The nanobody covers a mixed surface on peptide deformylase from Bacillota, the enzyme that removes the formyl group from newly made proteins. The site takes in an acidic helix, several glycine-containing loops and a patch of aliphatic side chains. All structures and binding outcomes here come from computation, not experiment.

Target sequence: MAYRNIRNNKENNTILRKQAKKVENIDNKVLTLLEDMADTMYQEEGVGLAAPQVGVLKRLVVIDIGAGLIKLINPEIMEQSGQQQGMEGCLSVPGISGEVVRPQKVRIKAQNETGAYFELEGTDLLARAICHEIDHLNGVLFIDKIVPDSNVDNQNERSRRIQ

Starting nanobody: QVQLQESGGGLVQAGGSLRLSCTTSGFTRRVPSISWFRQAPGEEREFVGEIFGSAFPPRYADSVKGRFTISRDNAKNTFYLQMNSLKTEDTAVYYCARIGEINPKPPDPEYYDPWGQGTQVTVSS

Modelled complex:
């Protein structure tokens, strides 16, 4: 289990904009990468990480919003419903945060480490995390989706919304 | 086994400040998130706030917004609850807890496991 360098959008990391490829063979290299991604995510205080962020164009995602590590191989969104707007940031886009609209609920299909398919339903924060990380697999960064309706730089809009 | 331990409680006069700590132990990896609850005598546990990783801002109960701030120190495996502008109604035992379900239904305490043992905060007028 080892730390992997997180690719930074400000350093011309074109890999962050490429399509990740489906994992066809779940071998020891894939399993080791998933563990390394998890360790990297935890060390960087992230709640999610996608393989392109560590320089690998494979459709691999790790997430932990608090209840334990979720590993997703070849995740696909099967259904989505509702809307939510909330703040996002990203380990690959340091120093930038913004509000992004996401589905309130998603249902996904993915493979586990044995290659077996499973479904996962995410709501609210988990739905946001899933969508954020799947976007990385498609070369999409959250900054592409920041809602432009708030143009106050001193955070007064956030204070008013928090109360 | 994994454990949470609160500390930093005590007696403070109204308008004062206090910082609580929640130290995590027994985890093989850093804990990504923690939630704070409080319980006044004769009442149920009340949600105070929670923090996730750097990608999501903390959230707070309406009763404490603007007065309480949650933060973390990963080098010490510790989360903090900074309580400012304290009021007598903030008197309670304060607990930290971890989300125990993949899609929790906050603020329902049954979705959290484990819990700390609690630390008493008493705000005098």
């Amino acid at each position: 289990m080892a730390y992997r360098n997180i690719r930074n959008n400000k350093e011309n990391n074109t890999i962050l904009r490429k399509q990740a490829k489906k994992v066809e063979n779940i071998d020891n290299k894939v399993l080791t990468l998933l563990e390394d991604m998890a360790d990297t995510m935890y060390q960087e205080e992230g709640v999610g990480l996608a393989a392109p962020q560590v320089g690998v164009l494979k459709r691999l995602v790790v997430i932990d919003i608090g209840a334990g590590l979720i590993k997703l191989i070849n995740p696909e969104i099967m259904e989505q419903s509702g809307q939510q707007q909330g703040m996002e940031g990203c380990l690959s886009v340091p120093g930038i945060s913004g509000e992004v609209v996401r589905p309130q609920k998603v249902r996904i299909k993915a493979q586990n480490e044995t290659g077996a398919y499973f479904e996962l339903e995410g709501t609210d924060l988990l739905a946001r995390a899933i969508c954020h990380e799947i976007d990385h697999l498609n070369g999409v960064l959250f900054i592409d989706k920041i809602v432009p309706d708030s143009n106050v730089d001193n955070q007064n809009e956030r204070s008013r919304r928090i109360q | 086994q994994v454990q949470l331990q609160e500390s930093g409680g005590g007696l403070v006069q109204a308008g004062g400040s206090l910082r609580l700590s929640c130290t995590t132990s027994g985890f093989t990896r850093r804990v990504p998130s923690i939630s704070w609850f409080r319980q006044a005598p004769g009442e149920e546990r009340e949600f105070v706030g929670e923090i996730f990783g750097s990608a999501f801002p903390p959230r707070y109960a309406d009763s404490v917004k603007g007065r309480f701030t949650i933060s973390r120190d990963n080098a010490k495996n510790t989360f903090y609850l900074q309580m400012n502008s304290l009021k007598t109604e903030d008197t309670a035992v304060y607990y930290c807890a971890r989300i125990g379900e993949i899609n929790p239904k906050p603020p329902d305490p049954e979705y959290y496991d484990p819990w700390g043992q609690g630390t008493q905060v008493t705000v005098s007028s």

Residues are numbered sequentially along each chain, not by an antibody scheme. At the start, CDR1 lies against the target's Glu35, Asp39, Tyr42 and Asp64, and CDR2 meets Ile65 and Leu125. CDR3 reaches from the target's Gly66 and Ala67 to the strand carrying Glu121 and Thr123. Each variant is made from, and compared with, the best design so far, called the template.

Arg30Pro replaces a CDR1 arginine that hydrogen-bonds to the backbone of target Gln43. It is likely an improvement in predicted binding, and the variant becomes the template. Pro30 only brushes target Tyr42, so contacts do not explain the gain. Proline may steady the loop in a useful shape.

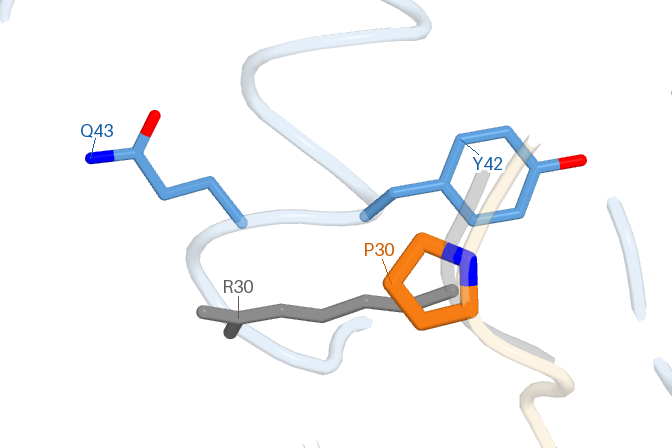
Arg30Pro beside target Tyr42 and Gln43, with the old side chain gray, the new one orange and the target's residues blue. Throughout, dashed lines are the polar contacts of just the one model drawn; the description keeps to bonds found in a majority of the models.

Gly53Met/Glu101Met alters a CDR2 glycine that grazes target Glu45 and Val47, and a CDR3 glutamate that grazes Ala67. Think of the pair as a large downgrade to predicted binding. No reliable pose emerges. Methionine may not fit where the glycine sits, but either mutation could be responsible.

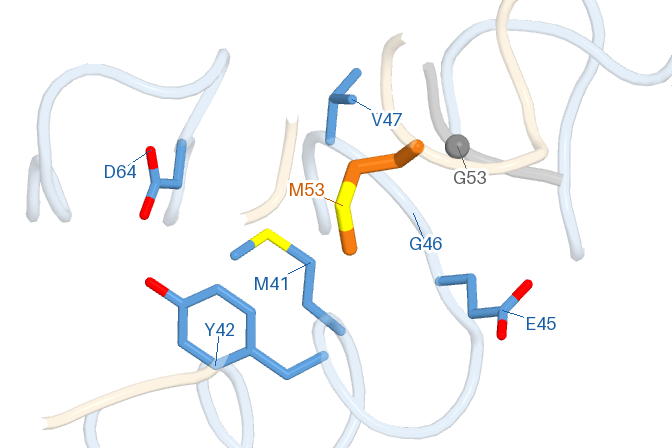
Gly53Met among target Tyr42, Glu45, Gly46 and Val47.

Pro32Gln/Ile102Phe changes a CDR1 proline resting on target Asp64 and a CDR3 isoleucine set against Ile70 and Leu126. When evaluated, the pair badly hurts modelled binding. The binder cannot be placed with confidence. A looser CDR1 and a crowded aliphatic patch are both plausible causes.

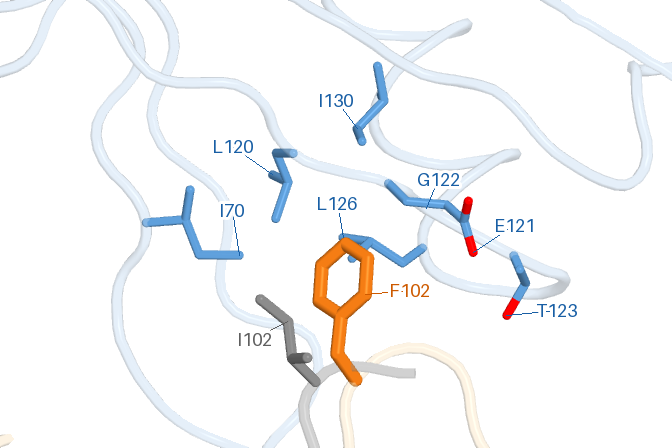
Ile102Phe, with the variant laid onto the template's pose, near target Ile70, Leu120 and Leu126.

Glu101Ser shortens the CDR3 glutamate that lightly touches target Ala67. It is likely a wash for predicted binding and is not kept. Serine makes the same faint contact, while binder Phe56 gains target Leu125 and binder Ile102 loses Ile70. The charge at position 101 seems to matter little.

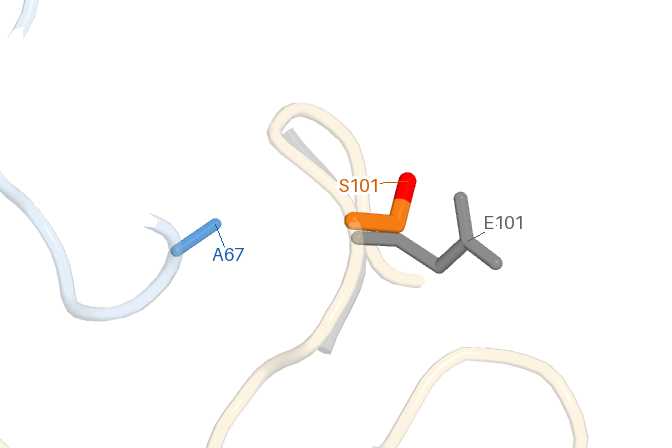
Glu101Ser next to target Ala67.

Arg29Met/Gly53Arg replaces a CDR1 arginine that forms salt bridges with target Glu35 and Asp39 and leans on Tyr42, along with the glycine beside Glu45 and Val47. Think of this as a steep downgrade to expected binding. The pose is uncertain. Methionine cannot pair with the acids, and arginine may be too large for position 53, though the two effects are not separated.

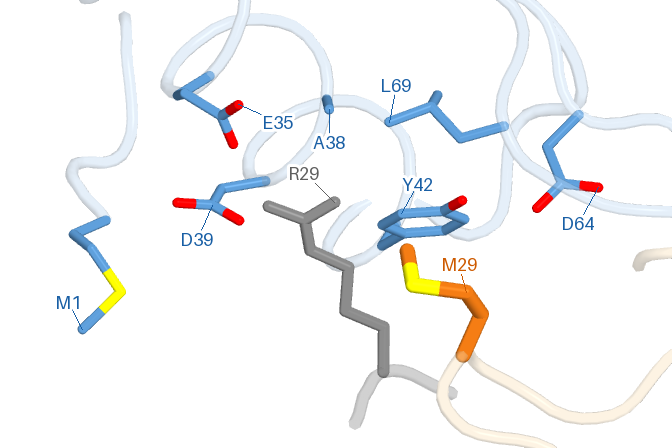
Arg29Met facing target Glu35, Asp39 and Tyr42.

Pro32Ser/Ile99Gln puts polar side chains in place of the proline on target Asp64 and a CDR3 isoleucine lying on Gly66. In the calculation, the pair greatly hurts binding. No dependable complex forms in the model. Both positions may need nonpolar packing against this target loop, but neither is tested alone.

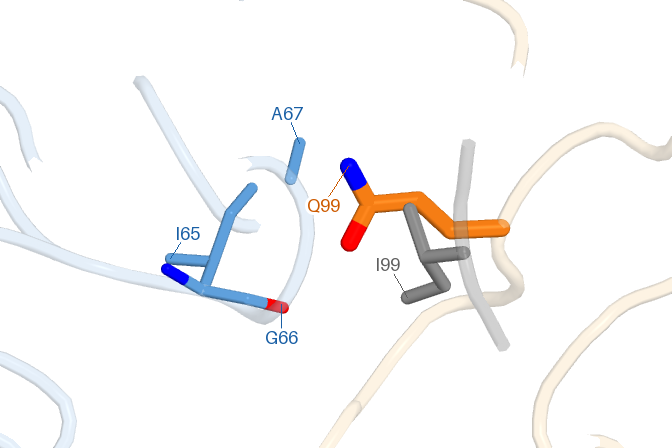
Ile99Gln alongside target Ile65, Gly66 and Ala67.

Glu101Ser/Pro104Tyr combines the serine near target Ala67 with a change to a CDR3 proline that contacts Ile65. It is likely a setback for predicted binding. Tyr104 keeps target Ile65 and adds Leu125, so lost packing is no explanation. Since Glu101Ser alone is neutral, the tyrosine is the probable cause, perhaps because the loop relies on proline's rigidity.

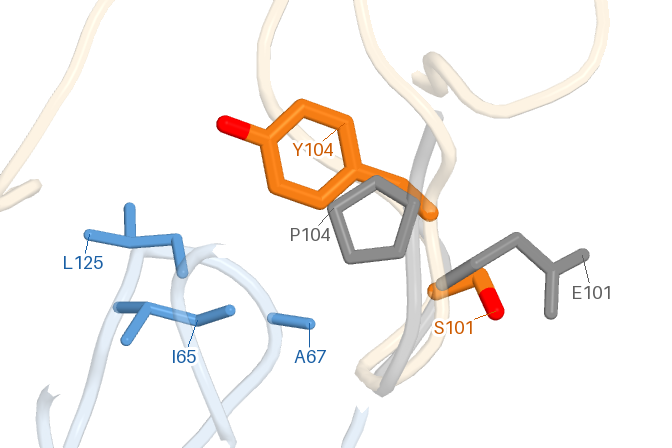
Pro104Tyr and Glu101Ser with target Ile65, Ala67 and Leu125.

Ile102Trp enlarges the CDR3 residue that sits against target Ile70 and Leu126. Think of it as a major downgrade to computed binding. The model finds no convincing pose. This patch appears to suit a compact aliphatic group better than a broad ring, which also fits the earlier variant containing Ile102Phe.

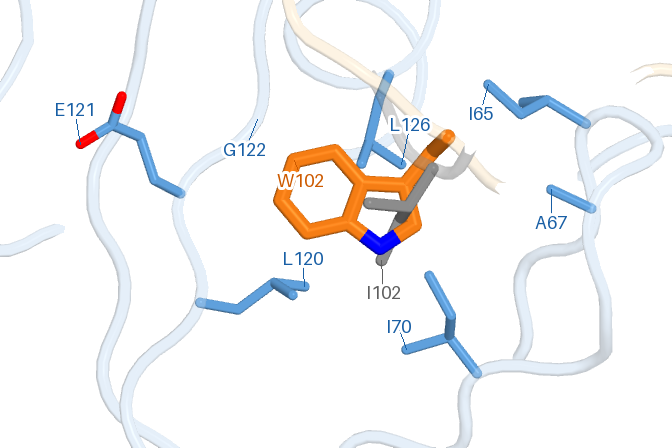
Ile102Trp among target Ile70, Leu120 and Leu126.

Ser54His/Phe56Val changes two CDR2 residues: the serine hydrogen-bonds to the backbones of target Glu44 and Glu45, and the phenylalanine rests on Glu88. On evaluation, the pair helps predicted binding, and both mutations enter the template. His54 gives up the Glu44 bond but keeps the main-chain bond to Glu45 and packs against that residue. Val56 touches Met87 as well as Glu88, while binder Phe52 gains target Ile65 and binder Ala55 gains Cys90. CDR2 may be seated more closely, though the credit cannot be divided.

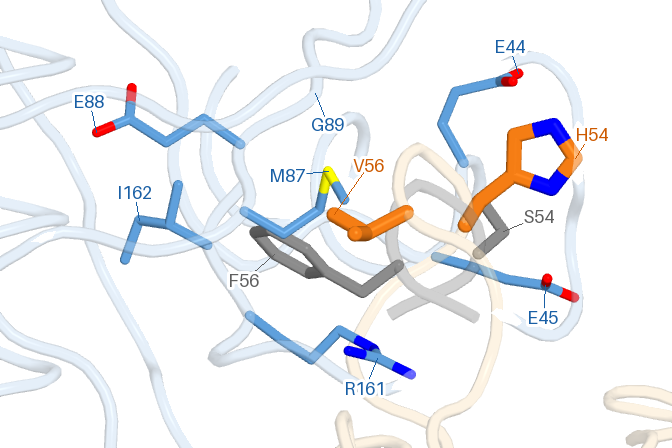
Phe56Val and Ser54His near target Glu44, Glu45, Met87 and Glu88.

Arg29Leu/Phe52Ile replaces the arginine, now paired with target Glu35 and lying on Tyr42, and a CDR2 phenylalanine that contacts Val47 and Ile65. It is likely a severe setback for modelled binding. The pose shifts, with Leu29 on target Tyr42 and Leu69, and Ile52 on Leu125. The salt bridge is gone, and binder Asn103 leaves the target's Glu121 to Thr123 strand for the Leu125 backbone. The new contacts apparently cannot make up for these polar anchors.

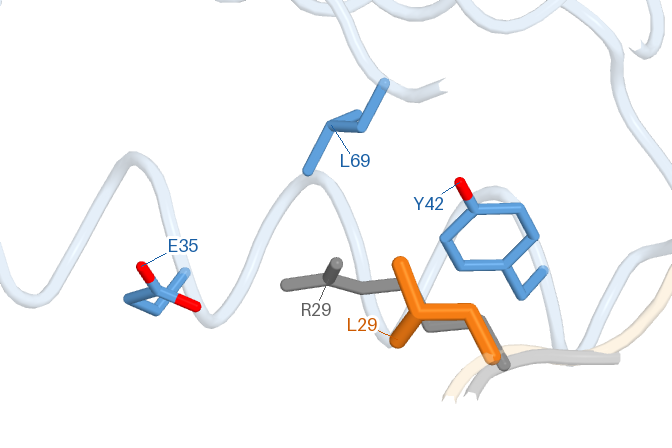
Arg29Leu with target Glu35, Tyr42 and Leu69.

Arg29Tyr/Gly100Phe introduces rings at the same arginine, on target Glu35 and Tyr42, and at a CDR3 glycine that skims Ala67. Think of the pair as a sharp downgrade to predicted binding. Its placement is unresolved. Loss of the charge pair would fit the other Arg29 variants, although bulk at position 100 could also disturb CDR3.

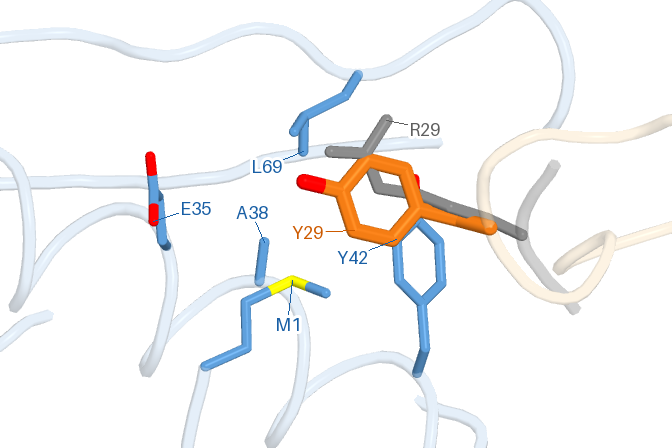
Arg29Tyr near target Glu35, Ala38 and Tyr42.

Gly53Tyr changes only the glycine in glancing contact with target Glu45 and Val47. As computed, it hurts binding heavily. Tyr53 packs against Glu45, but the neighbouring His54 loses its main-chain hydrogen bond to that residue. A large side chain probably holds the two backbones apart, which could also apply to methionine and arginine here.

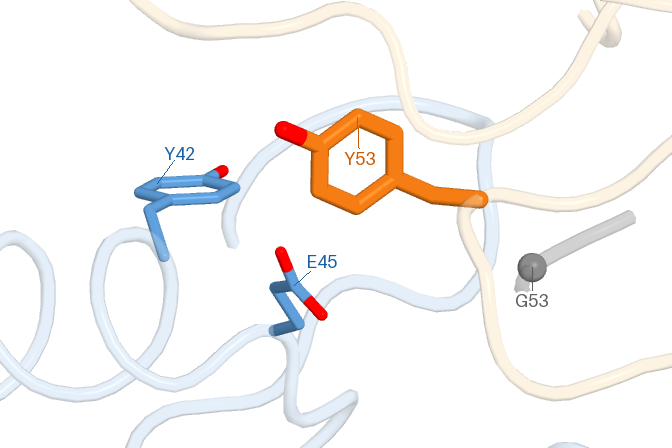
Gly53Tyr, with the old binder laid onto the new pose, beside target Tyr42 and Glu45.

Ile99Pro/Lys105Ser alters the isoleucine on target Gly66 and a CDR3 lysine that just reaches Asp124. It is likely a large setback for predicted binding. There is no trustworthy pose to inspect. Proline may distort CDR3 and cover less of the target loop, but a role for the lysine is not excluded.

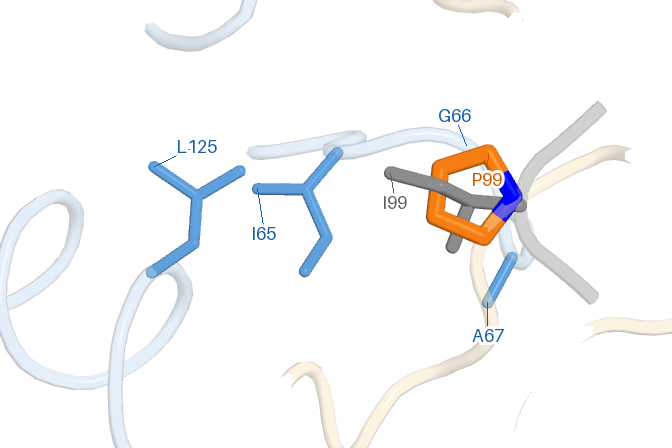
Ile99Pro by target Ile65, Gly66 and Ala67.

Ala55Leu/Ile99Leu enlarges a CDR2 alanine that contacts target Gly89 and Cys90, and moves the branch of the side chain on Gly66. Think of the pair as an upgrade to predicted binding, and both mutations join the template. In a shifted pose, Leu55 nestles among target Val47, Glu88, Arg128, Ala129 and His132 and makes a main-chain hydrogen bond with Gly89. Leu99 spans Ile65, Gly66 and Ala67. Binder His54 trades packing on Glu45 for Gly46 and Cys90, Pro32 gains Tyr42, and Phe52 loses Val47 and Ile65. Filling the hollow around position 55 is a plausible reason, though neither leucine is tested alone.

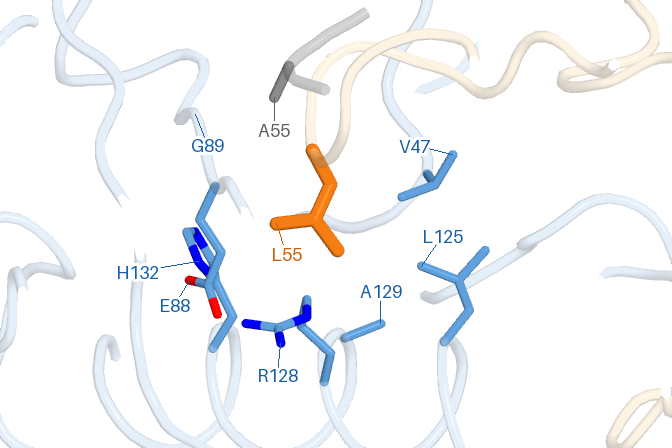
Ala55Leu, with the old binder laid onto the new pose, among target Val47, Glu88, Gly89, Arg128, Ala129 and His132.

Arg98Phe replaces a CDR3 arginine that hydrogen-bonds to the backbone of target Gly66 and lies against Ala67. Once evaluated, it proves to hurt predicted binding greatly. The model settles on no firm pose. A phenylalanine side chain cannot donate a hydrogen bond, which may cost CDR3 its hold on this loop.

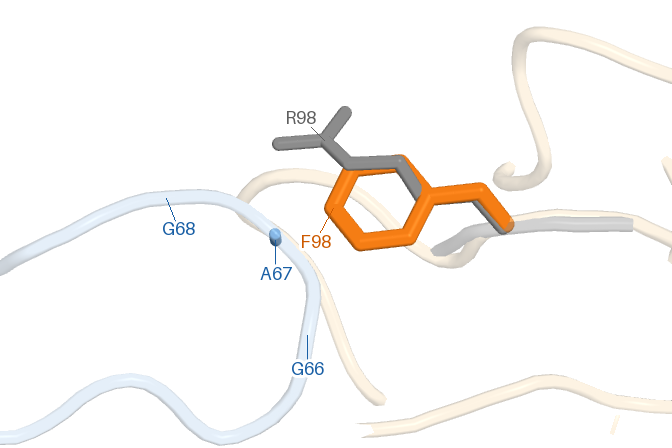
Arg98Phe, with the variant laid onto the template's pose, near target Gly66, Ala67 and Gly68.

The best design carries Arg30Pro/Ser54His/Ala55Leu/Phe56Val/Ile99Leu. It is predicted to bind far better than the start, and its interface is modelled with confidence.

Final sequence: QVQLQESGGGLVQAGGSLRLSCTTSGFTRPVPSISWFRQAPGEEREFVGEIFGHLVPPRYADSVKGRFTISRDNAKNTFYLQMNSLKTEDTAVYYCARLGEINPKPPDPEYYDPWGQGTQVTVSS

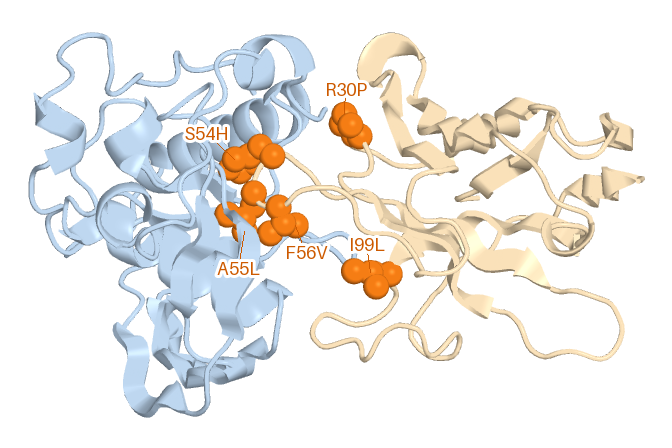
The whole final complex, with the target pale blue, the binder pale orange and the side chains that differ from the start as orange spheres.

On this target, the predictions favor a CDR2 that lies close along the target's backbone. That means glycine at 53, histidine at 54 bonding to the main chain of target Glu45 and Val47, leucine at 55 between Val47 and the helix bearing His132, and Phe52 and a compact Val56 on Leu125. In CDR1, they favor arginine at 29 to pair with target Glu35 and Asp39, and prolines at 30 and 32 against Tyr42. In CDR3, they favor Arg98 bonding to target Gly66, aliphatic side chains at 99 and 102, proline at 104, and Asn103 bonding to target Glu121 and Thr123. Position 101 tolerates serine.

The clearest things to avoid are large rings at binder positions 53, 98 and 102. Removing Arg29 or Pro32, or putting glutamine or proline at 99, also goes with much weaker predicted binding, though that evidence comes only from paired mutations. Added bulk appears useful where the target has room for it and the main-chain hydrogen bonds survive.